# Shaping a Minibinder for a DUF2853 Protein

The target is a DUF2853 domain-containing protein. Its site combines the amino-terminal segment, a patch of small and hydrophobic residues bordered by aspartates, and a group of helical lysines.

Target sequence: MGKRDDLIAKYAEDLSTKCGVTPDMALLTKVTIGCGPAIYDADASTVAGSSVSELETVKEKFLIKKLGLADGPELMAAIETAIETYGKSERHKYRAVVYYLLVKHFGKEAVYG

The starting minibinder has 87 residues: MKVILRILRKFKRGEFISEADYREAKRALRKEFGKEAEEDARIFWKLARKSRKGKFSPEDREEIFKDFLLTIREGREELARERRAAQ

Co-folded model of the target and the binder:
């Protein structure tokens, strides 16, 4: 069993125990793969909820470019809601978990097939 | 693109990735995709250093290799879309 499977299990646990969401494991797997090799790096695999520049990057690179959403105030509001759902005090907010929450929020599961 | 693939295959095979390999891959990624690709190059270098410390099994290296290939494919598709939109 590879490190990706270990990470996906950890992400599923965070969704369940910290976000109050029963994870769709097929979707979570696809979202994790879509995050690319960043998942294997401690810094790149997390999102700093207090960093405006990191949140703007999530908006531009993920919501707009990957999910195809039009820019608007609802994008940052959803990102902030996802951060709050995870817990503002959580030090290790995994990018794949944040992205999963955003996919569900905007109903963009079809991007992943 | 040949340079990027050669260096990724070295990583997949568990071969030593030198600092010169990293600079070559970084230059090739920047040439193909612009400065935004430098983050991907930095991630690759960090993972190459972890591999040197024995942190990745052959299965792990295969998965990482495939993840980089997918990232490259998506980057090329994005550039193609941008070129159409700019015309």
């Amino acid at each position: 069993m590879g490190k990706r499977d270990d990470l996906i299990a950890k992400y599923a646990e965070d969704l369940s125990t910290k976000c109050g969401v029963t994870p769709d494991m097929a979707l979570l797997t696809k979202v994790t793969i879509g995050c690319g090799p960043a998942i294997y790096d401690a810094d790149a695999s997390t999102v700093a909820g207090s960093s405006v520049s990191e949140l703007e990057t999530v908006k531009e690179k993920f919501l707009i470019k990957k999910l195809g959403l039009a820019d608007g105030p609802e994008l940052m509001a959803a990102i902030e809601t996802a951060i709050e759902t995870y817990g503002k005090s959580e030090r290790h907010k995994y990018r794949a978990v944040v992205y999963y929450l955003l996919v569900k929020h905007f109903g963009k599961e079809a991007v992943y097939g | 693109m040949k340079v990027i693939l050669r260096i990724l295959r070295k990583f997949k095979r568990g071969e030593f990735i030198s600092e010169a390999d990293y600079r070559e891959a970084k230059r090739a990624l920047r040439k193909e995709f612009g400065k935004e690709a430098e983050e991907d190059a930095r991630i690759f270098w960090k993972l190459a250093r972890k591999s040197r410390k024995g942190k990745f099994s052959p299965e792990d290296r295969e998965e990482i290799f495939k993840d980089f290939l997918l990232t490259i494919r998506e980057g090329r598709e994005e550039l193609a879309r941008e070129r159409r939109a700019a015309q």

At the outset, binder helices 3 and 4 lie against target Pro37, Ala38 and Tyr40. The loop between them reaches target Lys3, while binder glutamates pair with target Lys61, Lys65 and Lys66.

All structures and binding outcomes here are computed predictions, not measurements. Each candidate is made from the current lead and compared with it, beginning with the starting design.

## 1. Lys46 to Arg, Glu59 to Ala

In summary, Lys46 to Arg with Glu59 to Ala is predicted to be neutral. On helix 3, arginine keeps the salt bridge to target Asp41 but not the one to Asp43. On helix 4, alanine gives up a hydrogen bond to the backbone of target Gly2, and elsewhere binder Glu36 loses its pairing with target Lys65. These contacts appear dispensable. The starting design remains the current lead.

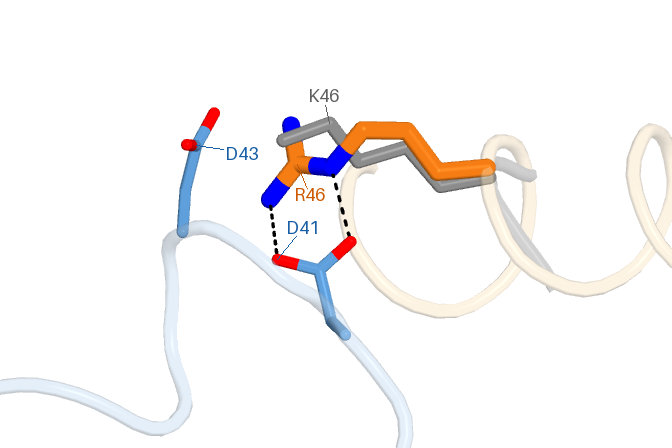
Lys46 to Arg beside target Asp41 and Asp43, with the old side chain gray, the new one orange and target residues blue. Dashes in these pictures mark polar contacts in a single prediction; a bond that most other predictions lack is treated as absent in the text.

## 2. Glu63 to Gln, Leu70 to Met

Glu63 to Gln with Leu70 to Met renders the binder more potent in predicted binding. Both original helix 4 residues only graze the target. Gln63 now rests against target Arg4 and hydrogen-bonds to it, while the longer, flexible Met70 reaches target Ile33 and Gly34. Either gain may outweigh the lost salt bridge between binder Asp60 and target Lys3. Both changes pass into the current lead.

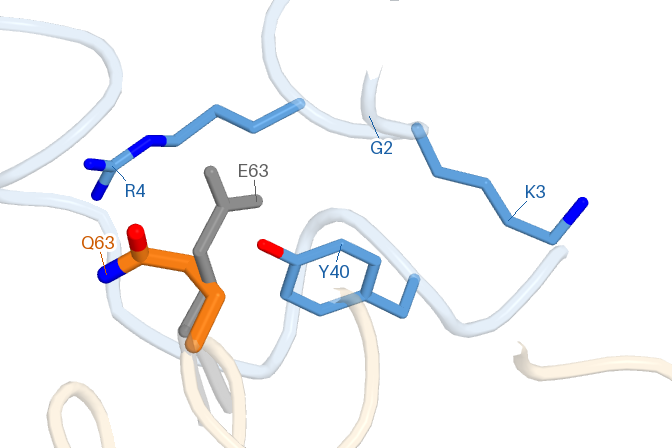
Glu63 to Gln beside target Gly2, Lys3, Arg4 and Tyr40.

## 3. Asp60 to Tyr, Phe68 to Gln

Asp60 to Tyr with Phe68 to Gln is expected to lower affinity sharply. In the current lead, these helix 4 residues hold separate points: Asp60 hydrogen-bonds to the backbone of target Lys3, and Phe68 covers target Pro37. The candidate cannot be placed reliably on the target, so its contacts are unknown. Added bulk at one position or added polarity at the other could be responsible.

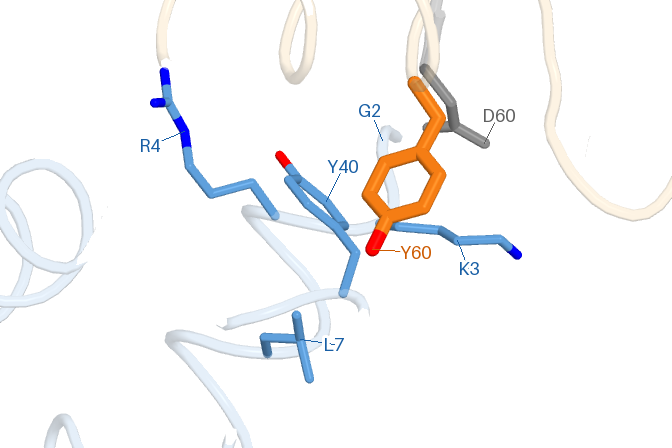
Asp60 to Tyr, overlaid on the earlier design's pose, near target Lys3, Arg4, Leu7 and Tyr40.

## 4. Asp60 to Glu, Met70 to Leu

With Asp60 to Glu and Met70 to Leu, predicted recognition of the target is much poorer. Glu60 still touches target Lys3, but both it and binder Lys55 lose their hydrogen bonds there. Leu70 scarcely reaches target Ile33. Neither change alters charge, which suggests that side-chain length and shape matter at one or both positions.

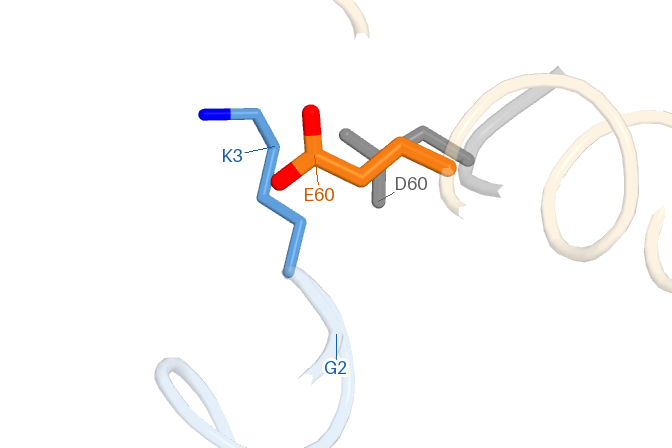
Asp60 to Glu beside target Gly2 and Lys3.

## 5. Glu36 to Arg, Phe68 to Leu

The candidate with Glu36 to Arg and Phe68 to Leu is one to drop, with far weaker modelled binding. Reversing the charge at position 36, on helix 3, removes the salt bridge to target Lys61. Leu68 still meets target Pro37, though without the aromatic face that often suits a proline ring. Binder Met70 also slips off target Ile33. Either change could account for the decline.

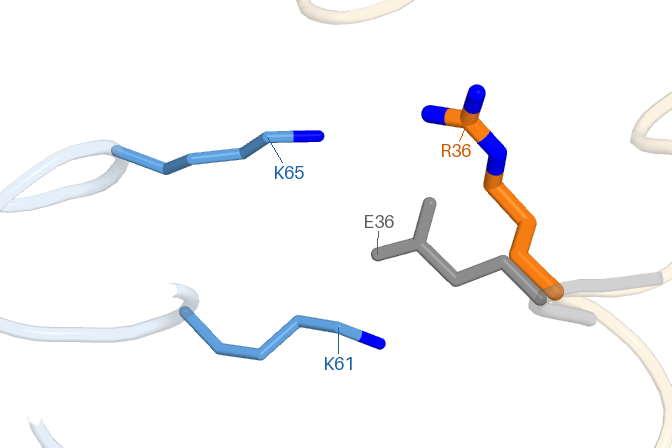
Glu36 to Arg beside target Lys61 and Lys65.

## 6. Leu47 to Ser, Glu74 to Asp

Leu47 to Ser with Glu74 to Asp amounts to a large predicted setback. Leu47, on helix 3, lies against target Tyr40, and Glu74, on helix 4, pairs with target Lys66. Neither replacement keeps a stable contact, probably because both are too short. Binder Ile43 gains contact with target Pro37, but binder Met70 leaves target Ile33.

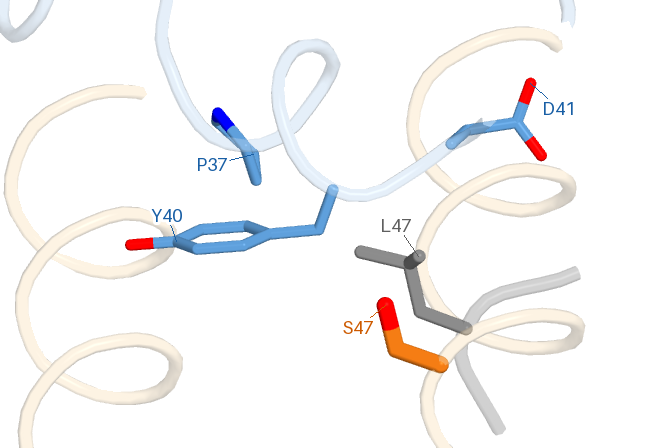
Leu47 to Ser beside target Pro37, Tyr40 and Asp41.

## 7. Phe56 to Met, Gln63 to Arg

Phe56 to Met with Gln63 to Arg renders the binder far less potent in computed binding. In the loop, methionine fails to keep phenylalanine's contact with target Lys3. Arg63 finds a salt bridge to target Asp5, but trades the hydrogen bond with target Arg4 for a close approach of like charges. Binder Lys50 likewise nears target Lys3, and several surrounding contacts lapse. Repulsion and lost packing are both plausible causes.

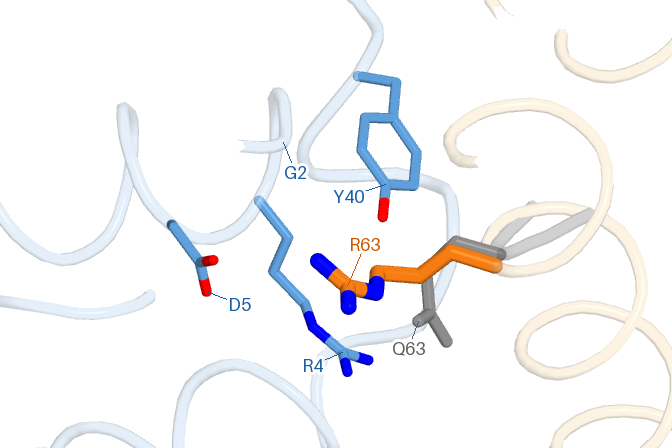
Gln63 to Arg beside target Gly2, Arg4, Asp5 and Tyr40.

## 8. Phe56 to Leu, Asp67 to Phe

Phe56 to Leu with Asp67 to Phe is expected to reduce affinity greatly. Asp67, on helix 4, forms a salt bridge with target Arg4, hydrogen-bonds to target Tyr40 and sits against target Gly36 and Pro37. Phenylalanine can make neither polar interaction, and Leu56 removes the ring beside target Lys3. No dependable bound arrangement emerges, so this explanation rests on the old contacts alone.

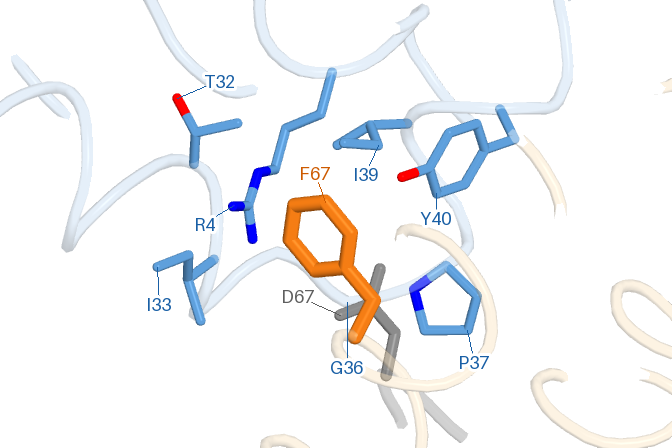
Asp67 to Phe among target Arg4, Ile33, Gly36, Pro37 and Tyr40.

## 9. Lys53 to Asn, Gln63 to Glu

With Lys53 to Asn and Gln63 to Glu, modelled recognition is poorer. Position 53, on helix 3, has no lasting target contact in either form. Glu63 stays against target Arg4 but loses the hydrogen bond and, despite its opposite charge, forms no salt bridge. The neutral amide seems the better fit, although an indirect effect of Asn53 remains possible.

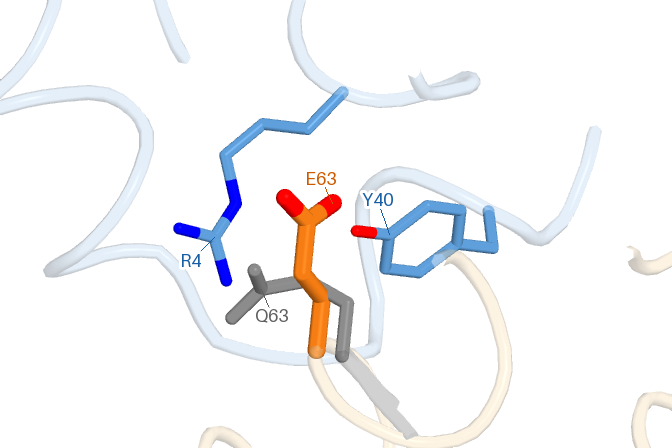
Gln63 to Glu beside target Arg4 and Tyr40.

## 10. Asp67 to Tyr, Phe68 to Tyr

The candidate with Asp67 to Tyr and Phe68 to Tyr is set aside, as it is predicted to bind much worse. Tyr67 spreads onto target Ile33 and Ile39 and hydrogen-bonds to target Arg4, while Tyr68 stays on target Pro37. However, the salt bridges to target Arg4 and Lys66 disappear, as do the hydrogen bonds from position 67 to target Tyr40 and from binder Gln63 to target Arg4. Broader packing apparently cannot repay these polar losses.

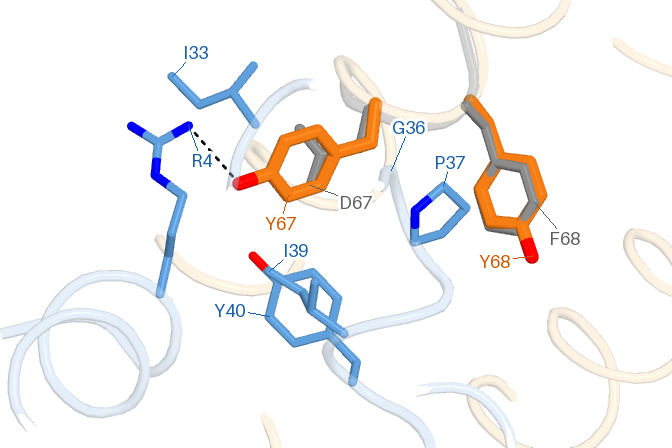
Asp67 to Tyr and Phe68 to Tyr among target Arg4, Ile33, Pro37, Ile39 and Tyr40.

## 11. Asp60 to Tyr, Asp67 to His

The predicted verdict on Asp60 to Tyr with Asp67 to His is a setback. Tyr60 leans on target Lys3 and Tyr40 without aspartate's backbone hydrogen bond. His67 hydrogen-bonds to target Tyr40 and the Ile33 backbone but lacks the salt bridge to target Arg4. Binder Lys50, Lys55 and Phe56 also lose contacts. Histidine's hydrogen bonds may explain why the decline is milder than with the other rings at position 67, though the accompanying changes differ.

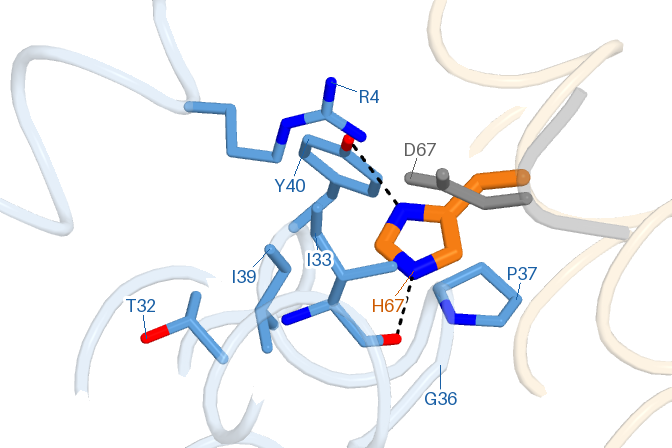
Asp67 to His among target Arg4, Ile33, Pro37 and Tyr40.

## 12. Leu47 to Ile, Gln63 to Met

Leu47 to Ile with Gln63 to Met makes the binder less potent in predicted binding. Ile47 keeps contact with target Tyr40 and adds target Pro37. Met63 lies along target Arg4 without hydrogen-bonding to it. The cost may come from the missing amide or from isoleucine's branching near the backbone, which suits a helix less well.

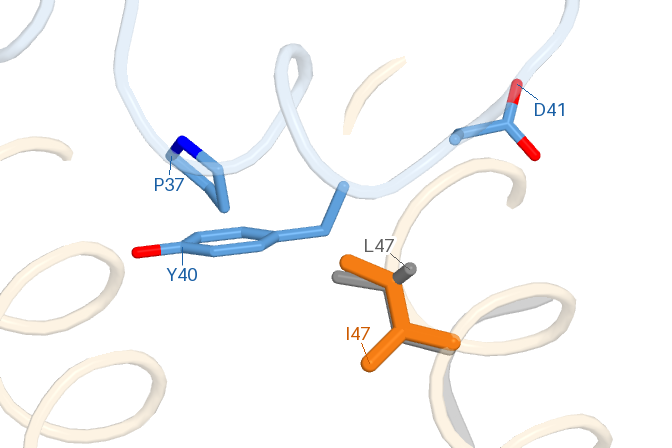
Leu47 to Ile beside target Pro37, Tyr40 and Asp41.

## 13. Asp40 to Tyr, Lys46 to Arg

Asp40 to Tyr with Lys46 to Arg in the binder is expected to raise affinity. Binder Asp40, on helix 3, has no stable partner on the target, whereas the tyrosine settles against target Pro37. Arg46 again pairs with target Asp41 and releases Asp43, and binder Lys55 loses its hydrogen bond to target Lys3. Because Arg46 also appears in neutral candidate 1, the new ring contact is the likelier source of the gain, though it is not tested alone. Both changes join the current lead.

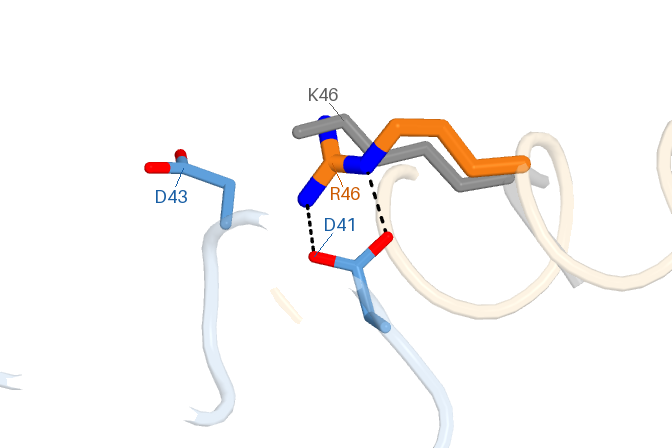
Lys46 to Arg beside target Asp41 and Asp43.

## 14. Ala25 to Leu, Ser57 to Thr

With Ala25 to Leu and Ser57 to Thr, predicted recognition is essentially intact. Position 25 lies on helix 2 and position 57 in the loop before helix 4. Neither engages the target steadily before or after, which fits the outcome. The current lead stands.

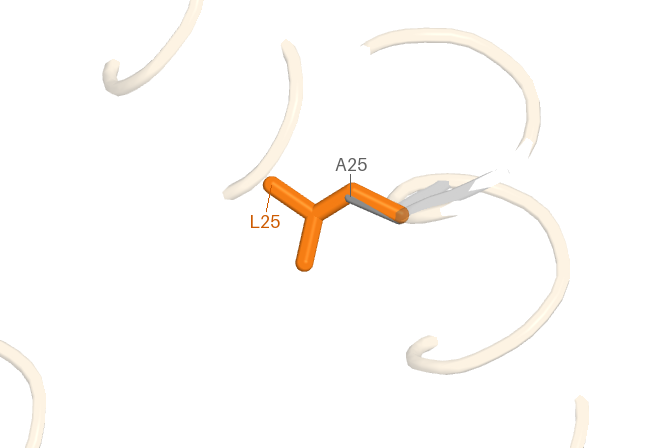
Ala25 to Leu, with no target residue near enough to draw.

## 15. Glu59 to Arg, Ile64 to Tyr

The candidate with Glu59 to Arg and Ile64 to Tyr is dropped, its computed binding being far weaker. Position 59 only brushes target Met1 and Gly2 in either form. On helix 4, Tyr64 meets target Tyr40, as isoleucine does, but nearby contacts shift: binder Ile43 leaves target Ala44, binder Leu47 leaves target Asp41, and binder Lys50 releases the backbone of target Tyr40. The larger ring may be displacing helix 3.

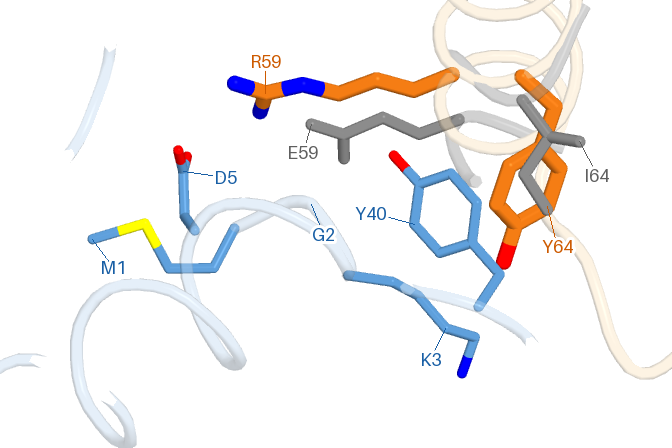
Ile64 to Tyr and Glu59 to Arg near target Met1, Gly2, Lys3, Asp5 and Tyr40.

## 16. Leu47 to Phe, Lys50 to Gly

Taken together, Leu47 to Phe and Lys50 to Gly are a major predicted setback. In the current lead, Leu47 rests on target Tyr40 and Asp41, and Lys50 hydrogen-bonds to that tyrosine's backbone. The candidate's placement is too uncertain to reveal new contacts. Phenylalanine may crowd the site, or glycine may loosen helix 3.

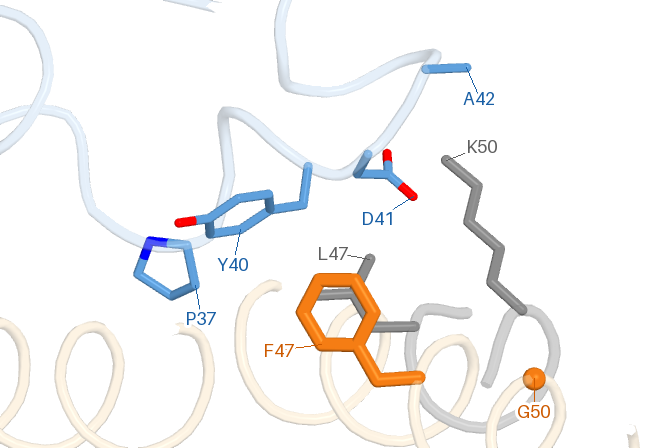
Leu47 to Phe and Lys50 to Gly beside target Pro37, Tyr40, Asp41 and Ala42.

## 17. Lys55 to Glu, Glu59 to Asp

Lys55 to Glu with Glu59 to Asp renders the binder neither more nor less potent in modelled binding. Loop residue 55 goes from grazing target Lys3 to hydrogen-bonding with it through the binder's backbone, which requires no particular side chain. Asp59 loses a marginal contact with target Met1 and Gly2. Neither change is kept.

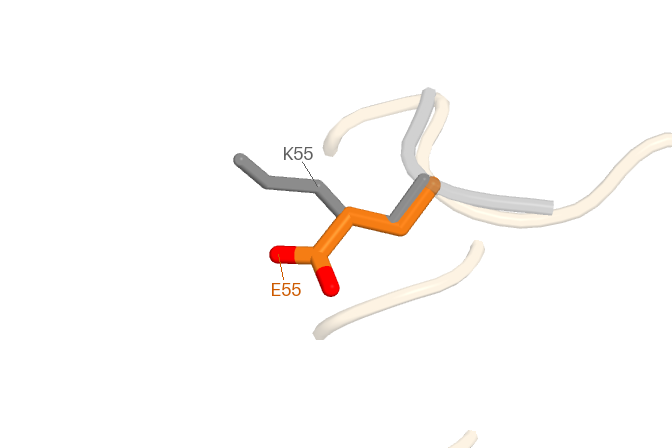
Lys55 to Glu, with no target residue close enough to show.

## 18. Lys50 to Gly, Glu59 to Leu

Lys50 to Gly with Glu59 to Leu is expected to leave affinity about the same, so the current lead stays. Leu59 remains peripheral, and Gly50 forfeits the hydrogen bond to the backbone of target Tyr40. Binder Gln63 also loses its hydrogen bond, perhaps offset by binder Asp67 and Met70 settling onto target Gly36 and Gly34, respectively. Tolerance of Gly50 here points to Phe47 as the likelier problem in candidate 16.

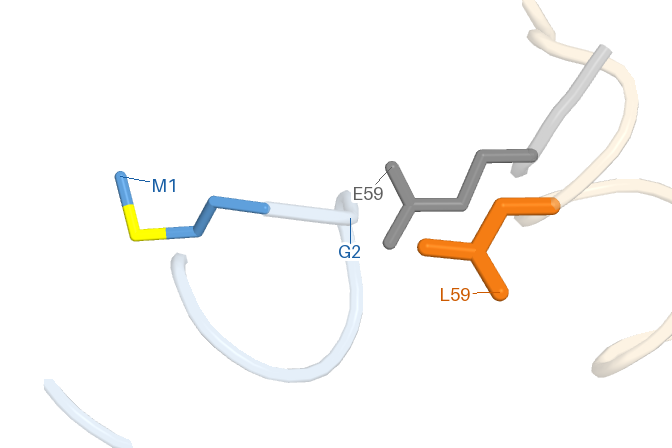
Glu59 to Leu beside target Met1 and Gly2.

## What the target asks of a binder

The best design is candidate 13, which carries Asp40 to Tyr, Lys46 to Arg, Glu63 to Gln and Leu70 to Met. It is predicted to bind far better than the starting design, with a confidently modelled interface.

Final sequence: MKVILRILRKFKRGEFISEADYREAKRALRKEFGKEAEEYARIFWRLARKSRKGKFSPEDREQIFKDFLMTIREGREELARERRAAQ

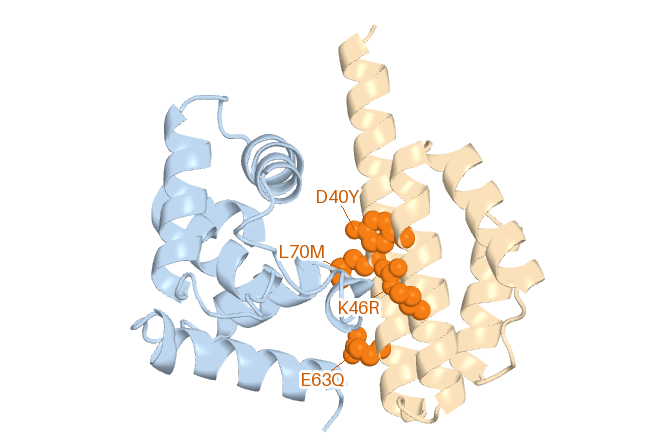
The final complex, with the target pale blue, the binder pale orange and side chains that differ from the start as orange spheres.

Because the changes come in pairs, preferences at single positions are inferences. Around target Pro37, Ala38 and Tyr40, the predictions favor closely fitted hydrophobic packing: aromatic rings at binder positions 40 and 68, and aliphatic Ile43, Leu47 and Ile64. Binder Met70 extends this surface to target Ile33.

At the target's amino terminus, they favor binder Phe56 and the short Asp60 against target Lys3, neutral Gln63 beside target Arg4, and Asp67 linking target Arg4 and Tyr40. Complementary charges complete the interface, with binder Arg46 at target Asp41, binder Glu36 at target Lys61, and the unvaried binder Glu78 and Glu82 at target Lys65.

Binder positions 25, 50, 55, 57 and 59 each tolerate some change. The predictions disfavor rings at 47, 60, 64 and 67, a small polar residue at 47, and positive charge facing target Arg4 or Lys61. Extra packing looks most useful where it sacrifices none of these well-placed side chains.